The target is MobI from Alcaligenaceae.

Target sequence: MRDWEHLSRTNETSERDDVTSDELDSVGRTFVQNVRDLVEQELYVVATDARKAADIFWEINQEVRESGVAGEQGYFGTRVRVLNKSIAATWHKNRFVPGPGDKKKVFSTHLEKGLGPRYPTKTFKGARDWELEAIQVTEDRYSLLRQRSNALSKIRRALSEYERLLDKCYQE

Starting binder sequence: DEDKIIKKLLKEAWKYYNEMIDRLLNGSEEEADRLYEAMDKVHDIMDEVAELQDDPDRPKEEKIEILKELISTLKKVLS

The predicted pose of the binder on its target:
């Protein structure tokens, strides 16, 4: 149990604390590692939530594809990855190119998000009505999750600075 | 000034990517086949570019060094 009342009193007495600098350093290092682990766990939660949002988009996309309605198939897709300890929730547009012989190949082109937590609505020009609605719902979730991922990055950098201060306090 | 450098590097990376897309859509079948085979690696690079763009709190010097390396790799893949 922490004795905050002890720390509120002056240290003018002849008695000294028994705790060594090595023990204080060790507690600080354990704190740093525990917080790093918690931040990594929370990034996993954020990434999982983002993948769940992407899965909902793809369920809607698949329902439209299975309906068989001509001219309603979507042009856009999404994926979620973890890169450099941050989420990458991105959109792409499907394109066709000439392939070997007279076959056509399908490939995806990345879309540019720009600055900020969301893709601009203009990025999705040409989307079907259902598709734009699904994209906007998904992108609303992604925007919040990107901001949470960025907040976790801030914690990581602050923790690294705290560790450097531990070095100065205990490692000289 | 570092913000200006970062914006320029981001614009350069997207310029190379868009040039590849133009070559895929409007170039020869031979060139399209070659670029198509490189596509997965190019997209991995662009995912990293986008992540750096999304992270407003990463140290700017670090962003600049990583972006320069990604652009260099992108050029080699697209050459």
């Amino acid at each position: 149990m922490r004795d905050w009342e002890h720390l509120s009193r002056t240290n003018e007495t002849s008695e000294r604390d028994d705790v060594t600098s090595d023990e204080l350093d060790s507690v600080g290092r354990t704190f740093v590692q525990n917080v790093r682990d918690l931040v990594e766990q929370e990034l996993y939660v954020v990434a999982t939530d983002a993948r769940k949002a992407a899965d909902i988009f793809w369920e809607i996309n698949q329902e439209v594809r299975e309906s068989g309605v001509a001219g309603e198939q979507g042009y856009f897709g999404t994926r979620v990855r973890v890169l450099n300890k941050s989420i990458a929730a991105t959109w792409h547009k499907n394109r066709f190119v000439p392939g070997p012989g007279d076959k056509k190949k399908v490939f995806s082109t990345h879309l540019e998000k720009g600055l900020g937590p969301r893709y601009p609505t203009k990025t999705f020009k040409g989307a079907r009505d259902w598709e734009l609605e699904a994209i906007q719902v998904t992108e609303d979730r992604y925007s919040l999750l990107r901001q949470r991922s960025n907040a976790l990055s801030k914690i990581r950098r602050a923790l690294s600075e705290y560790e450097r201060l531990l070095d100065k306090c205990y490692q000289e | 000034d570092e913000d200006k450098i970062i914006k320029k590097l981001l614009k350069e990376a997207w310029k190379y990517y868009n040039e590849m897309i133009d070559r895929l859509l409007n170039g020869s079948e031979e060139e399209a086949d070659r670029l198509y085979e490189a596509m997965d690696k190019v997209h991995d690079i662009m995912d990293e570019v986008a992540e750096l763009q999304d992270d407003p709190d990463r140290p700017k010097e670090e962003k600049i060094e990583i972006l320069k390396e990604l652009i260099s790799t992108l050029k080699k893949v697209l050459s």

Every structure and binding outcome here comes from prediction, and none has been measured.

## Candidate 1

Problem: Is the variant with His43 to Phe, in the binder's second helix, predicted to bind more strongly than the starting design?

Solution: Yes, more strongly, and it becomes the baseline, the design to beat. His43 hydrogen-bonds to the backbone of target Ser108 and rests against His110. Phe43 gives up that bond but lies across target Ser108, Thr109 and His110, with a backbone hydrogen bond to His110. Binder Tyr36 also gains a hydrogen bond to the backbone of target Val106. A nonpolar ring seems to suit this strand.

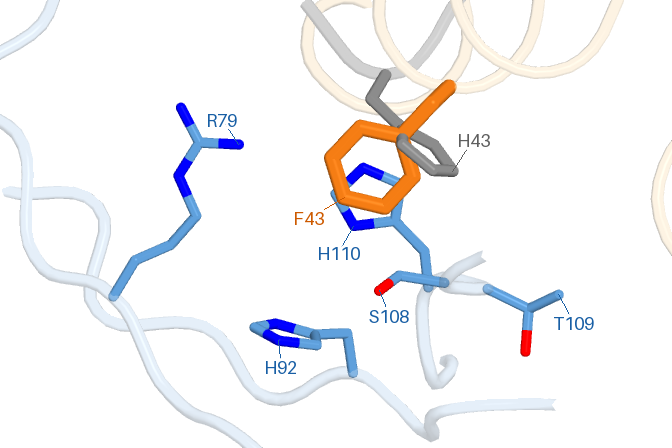
His43 to Phe, with the old side chain gray, the new one orange, and target residues including Ser108, Thr109 and His110 blue. These views use one predicted model apiece and draw its polar contacts as dashes; only those that persist from model to model count as bonds in the text.

## Candidate 2

Problem: Gain, loss or no change from Asp47 to Tyr, in the binder's second helix?

Solution: A large predicted loss, so the baseline stands. Asp47 forms salt bridges with target Arg79 and Arg81 and a hydrogen bond with His110. With Tyr, the binder cannot be placed reliably on the target. The swap removes a charge and adds a large ring, for which there may be no room.

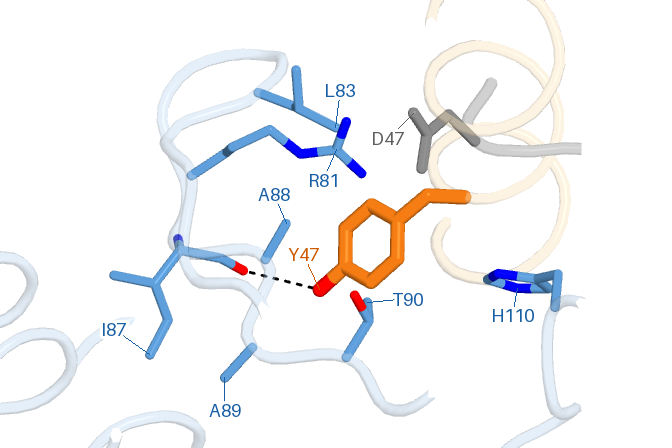
Asp47 to Tyr, near target Arg81, Leu83, Thr90 and His110.

## Candidate 3

Problem: Does Leu24 to Asn, in the first helix, make this binder stickier to the target?

Solution: No, it is predicted to be less sticky, and Leu24 stays. Leucine leans on target Phe107, whereas the polar Asn finds no lasting partner. Binder Tyr36 also loses its hold on target Val106 and Phe107. The aromatic ring probably prefers a greasy neighbor here.

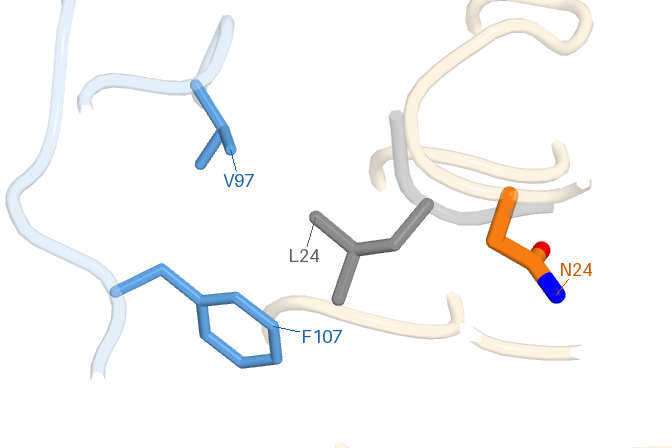
Leu24 to Asn, beside target Val97 and Phe107.

## Candidate 4

Problem: Is this binder improved by Asp57 to Tyr, in the loop after its second helix?

Solution: It appears not; predicted binding is about the same, and the swap is set aside. Salt bridges to target Arg156 and Arg157 give way to packing against both and a hydrogen bond to Ser160. Binder Pro56 and Arg58 pick up target Asn150 and Asn84, respectively. The gains and losses may simply cancel.

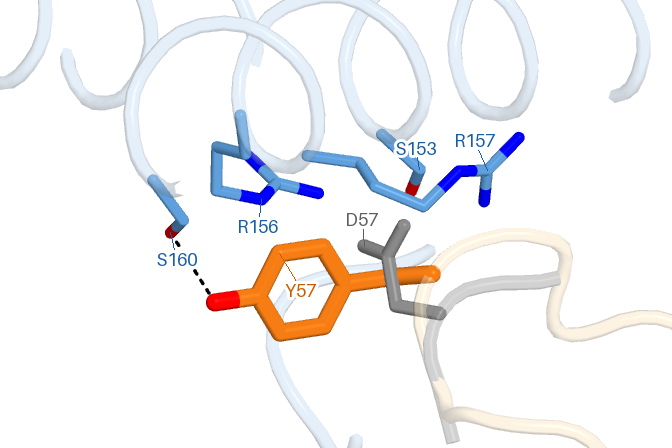
Asp57 to Tyr, with target Ser153, Arg156, Arg157 and Ser160.

## Candidate 5

Problem: Is Met39 to His, in the binder's second helix, an upgrade?

Solution: Yes, a large predicted upgrade, and His39 joins the baseline. Both side chains sit against target Phe107, and the one new contact lies elsewhere, between binder Lys7 and target Leu115. A flat ring might fit Phe107 better than flexible methionine does, but the contacts do not explain so large a gain.

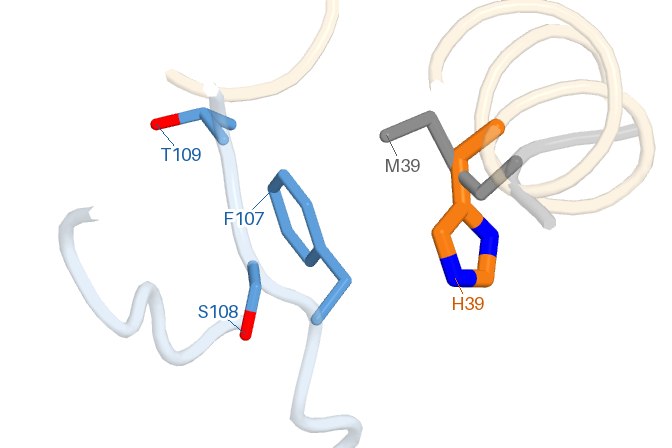
Met39 to His, next to target Phe107, Ser108 and Thr109.

## Candidate 6

Problem: With His39 in place, does the loop swap Asp57 to Tyr make this a weaker or a stronger binder?

Solution: Weaker, by prediction, so the baseline keeps Asp57. The salt bridges to target Arg156 and Arg157 go again, and this time Tyr57 settles against Asn150, Ser153 and Lys154. Binder Glu51 loses its salt bridge to target Arg81, and binder Lys7 and Pro56 lose packing too. The same swap can fare differently on a different baseline.

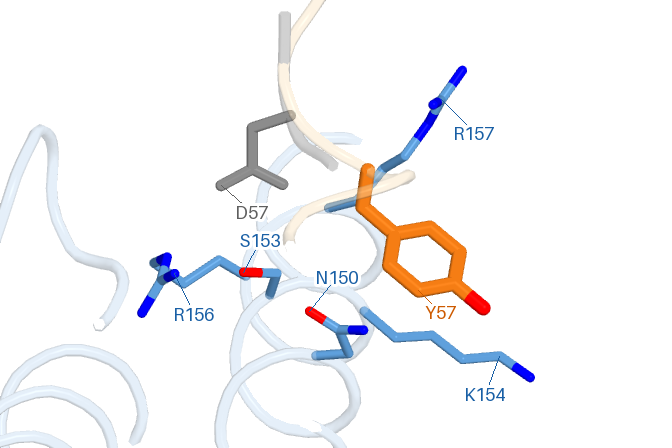
Asp57 to Tyr, among target Asn150, Ser153, Lys154, Arg156 and Arg157.

## Candidate 7

Problem: Is the variant with Tyr17 to Lys in the first helix and Asp47 to Leu in the second a stronger binder than the baseline?

Solution: No, it is predicted to be far weaker, and both swaps are dropped. In the baseline, Tyr17 covers target Thr109 and His110 and hydrogen-bonds to the His110 backbone, while Asp47 pairs with target Arg79 and Arg81. The variant has no trustworthy bound arrangement. The lost ring, the branched leucine or both could be responsible.

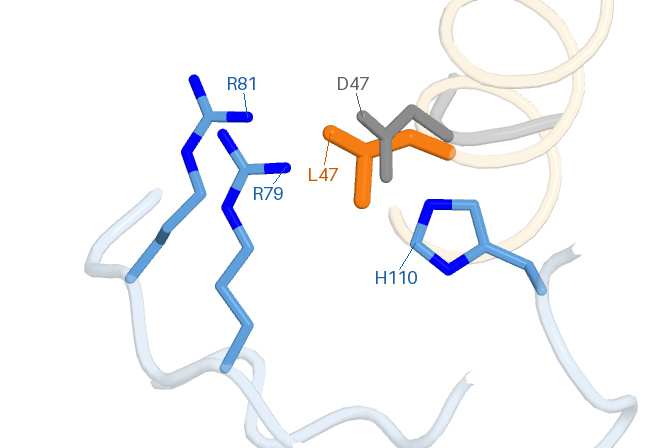
Asp47 to Leu, with target Arg79, Arg81 and His110.

## Candidate 8

Problem: Gain, loss or no change from Pro56 to His together with Asp57 to Tyr, both in the binder's loop?

Solution: A predicted gain, and both swaps carry forward. The old pair reaches target Ser153, Arg156 and Arg157. Now His56 meets target Asn150 through packing and a backbone hydrogen bond, and Tyr57 lies along Asn150, Ser153 and Lys154. Binder Leu25 and Phe43 add packing, although Glu51 loses its salt bridge. Since Tyr57 alone hurts this same baseline, His56 makes the difference in its company, perhaps because removing proline frees the loop.

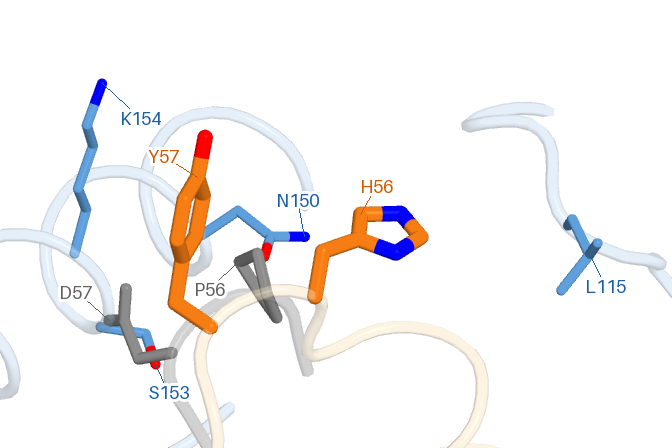
Pro56 to His and Asp57 to Tyr, with the old binder laid onto the new pose near target Asn150, Ser153 and Lys154.

## Candidate 9

Problem: Does Asp47 to Gly, in the second helix, make this binder stickier to the target?

Solution: Yes, it is modelled as stickier, and Gly47 enters the baseline. Asp47 bonds to target Arg79, Arg81 and His110, whereas glycine only grazes Arg79 and His110. Binder Asp44 also lets go of the two arginines, but binder Glu51 takes up both, and Ile21 gains contact with target Arg95. Given the results with Tyr and, less clearly, Leu, small size may matter more here than charge.

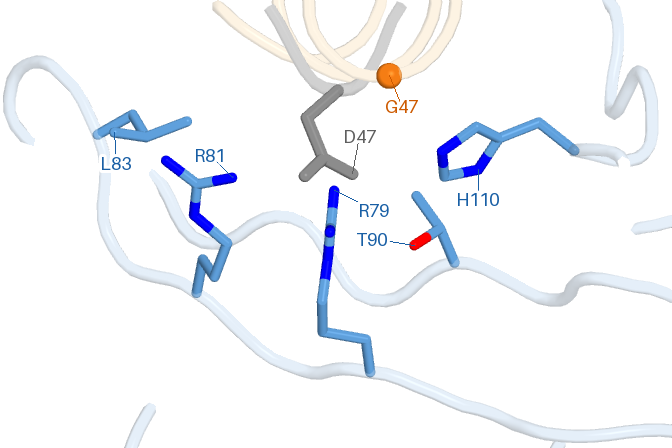
Asp47 to Gly, facing target Arg79, Arg81 and His110.

## Candidate 10

Problem: Is this binder improved by Leu24 to Arg, in its first helix?

Solution: It appears not; predicted binding worsens, and Leu24 remains. Arginine keeps the contact with target Phe107 and adds a hydrogen bond to the Pro98 backbone. Despite some new packing nearby, binder Asp33 loses its salt bridge to target Lys105, and Tyr36 its bond to target Val106. Like Asn, this polar replacement seems to unsettle neighboring contacts.

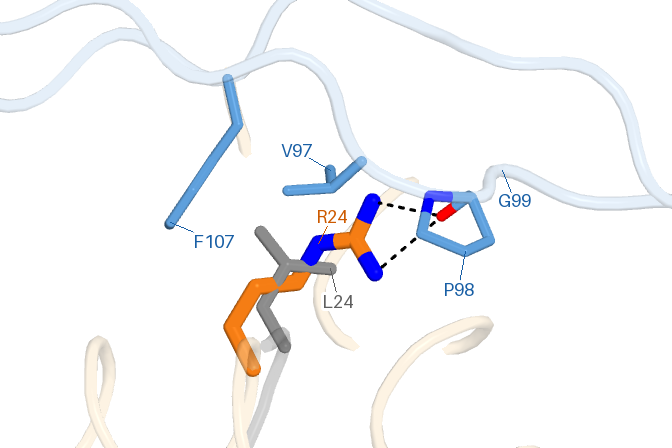
Leu24 to Arg, alongside target Val97, Pro98, Gly99 and Phe107.

## Candidate 11

Problem: Is Phe43 to Asn, in the binder's second helix, an upgrade?

Solution: No, a predicted downgrade, so Phe43 is kept. Asn hydrogen-bonds to the backbone of target Ser108, as the original histidine does, and still contacts His110. It gives up the ring's packing on target His92, Ser108 and Thr109, and binder Glu51 parts from target Arg79. Broad coverage appears to be worth more than that hydrogen bond.

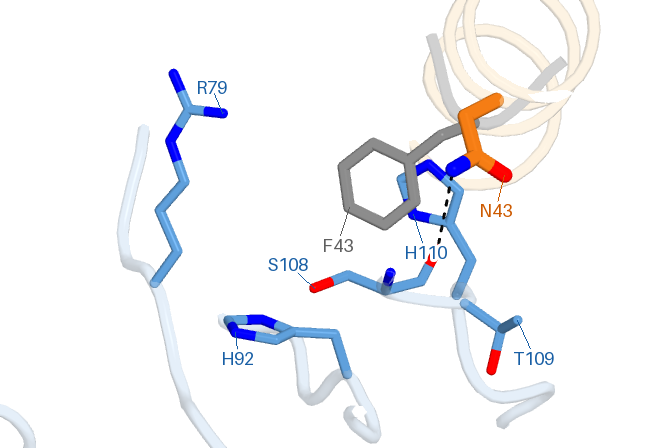
Phe43 to Asn, with target His92, Ser108, Thr109 and His110.

## Candidate 12

Problem: Do Tyr36 to Glu in the second helix and Tyr57 to Leu in the loop make this a weaker or a stronger binder?

Solution: Far weaker in the prediction, and neither swap is kept. Glu36 forms a salt bridge with target Lys105 but lacks tyrosine's contact with Phe107 and its bond to the Val106 backbone. Leu57 keeps target Lys85 and Arg156 while losing Arg157. Binder Leu25 also leaves target Phe107. Uncovering that ring is a plausible cause, though the two swaps cannot be judged separately.

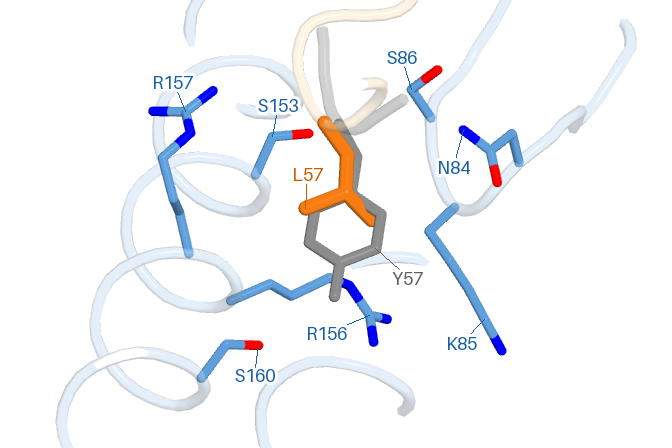
Tyr57 to Leu, near target Lys85, Arg156 and Arg157.

## Candidate 13

Problem: Is the variant with Ile21 to Asp, in the first helix, a stronger binder than the baseline?

Solution: No, it is computed to be weaker, and the baseline holds. Ile21 nestles against target Arg95 and Thr109, while Asp makes a salt bridge to Arg95 alone. Binder Tyr17 shifts its hydrogen bond from target His110 to Thr109 and stops covering His110. New contacts from binder Leu10 and Lys11 apparently do not repay the lost packing.

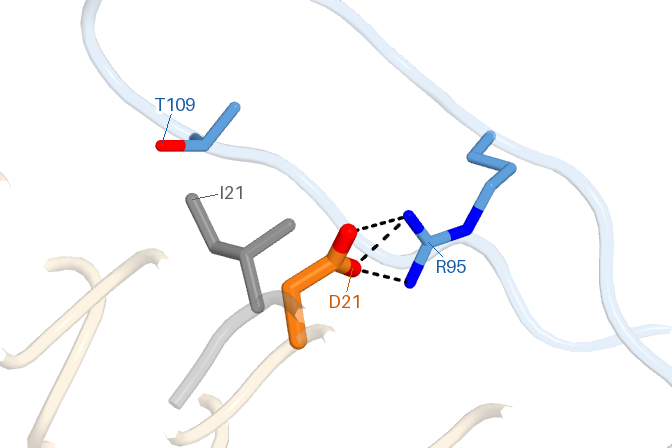
Ile21 to Asp, beside target Arg95 and Thr109.

## Candidate 14

Problem: Gain, loss or no change from Ile21 to Leu, at the same binder position?

Solution: A large predicted loss, so Ile21 stays. Leucine still touches target Arg95 but trades Thr109 for Phe107. Binder Leu25 slips off target Arg95, and Phe43 loses its backbone hydrogen bond to target His110. These shifts only partly explain the size of the drop, but both replacements at position 21 abandon Thr109, suggesting that isoleucine's shape matters.

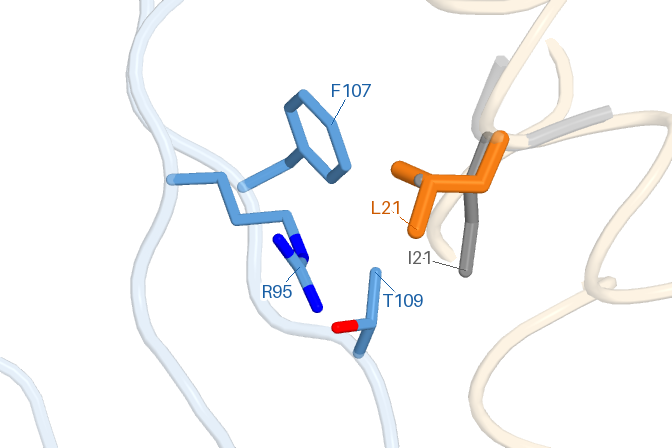
Ile21 to Leu, with target Arg95, Phe107 and Thr109.

## Candidate 15

Problem: Do Trp14 to Lys in the first helix and Phe43 to Tyr in the second make this binder stickier to the target?

Solution: No, it is predicted to be much less sticky, and both swaps are discarded. In the baseline, Trp14 spans target His110, Leu111 and Glu112, and Phe43 covers target His92 and Ser108 through His110. No dependable pose emerges for the variant. Losing the broad indole or burying a new hydroxyl could each be costly, and neither is tested alone.

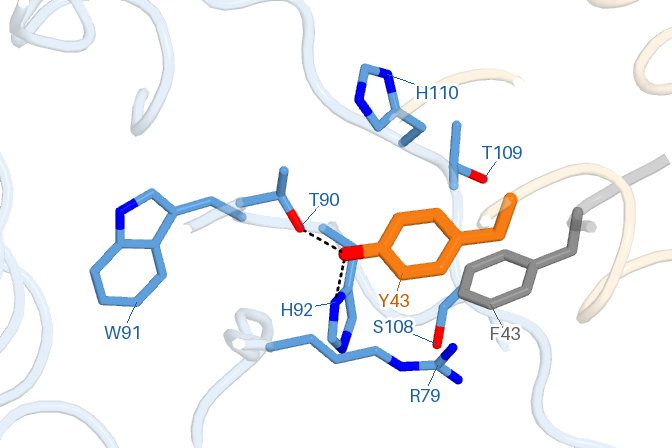
Phe43 to Tyr, among target residues including His92, Ser108, Thr109 and His110.

## What MobI wants from a binder

The best design is candidate 9, which carries Met39 to His, His43 to Phe, Asp47 to Gly, Pro56 to His and Asp57 to Tyr. It is predicted to bind far better than the start, with a confidently modelled interface.

Final binder sequence: DEDKIIKKLLKEAWKYYNEMIDRLLNGSEEEADRLYEAHDKVFDIMGEVAELQDDHYRPKEEKIEILKELISTLKKVLS

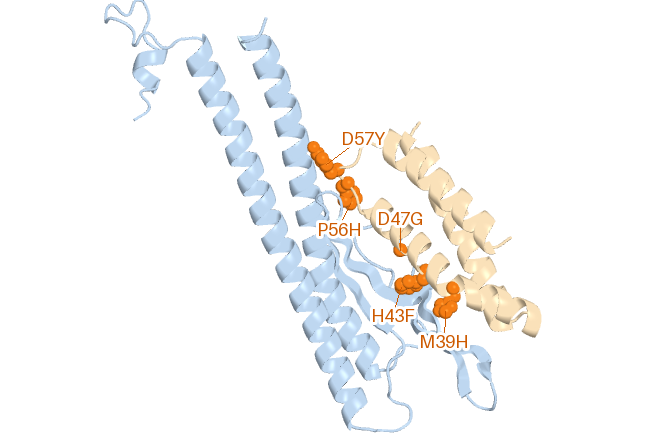
The whole final complex, with the target pale blue, the binder pale orange and the side chains that differ from the start as orange spheres.

The predictions favor rings and nonpolar side chains along the target strand from Phe107 to His110. Binder Leu24, Leu25, Tyr36 and His39 surround target Phe107, while binder Trp14, Tyr17 and Phe43 gather at target His110. Isoleucine at binder position 21 fits against target Arg95 and Thr109.

Around this core, binder Asp33, Glu51 and Asp54 supply acidic partners for target Lys105, the Arg79 and Arg81 pair, and Lys113, respectively. Glycine does best of the residues tried at binder position 47, and the loop benefits from His56 and Tyr57 together.

The predictions argue against bulk at binder position 47, polar replacements for Leu24 or Phe43, and even a similar side chain in place of Ile21. Replacing the rings at 14, 17 or 36 also looks risky, though that evidence comes only from paired swaps. In the core, a new hydrogen bond or salt bridge is not expected to make up for lost packing.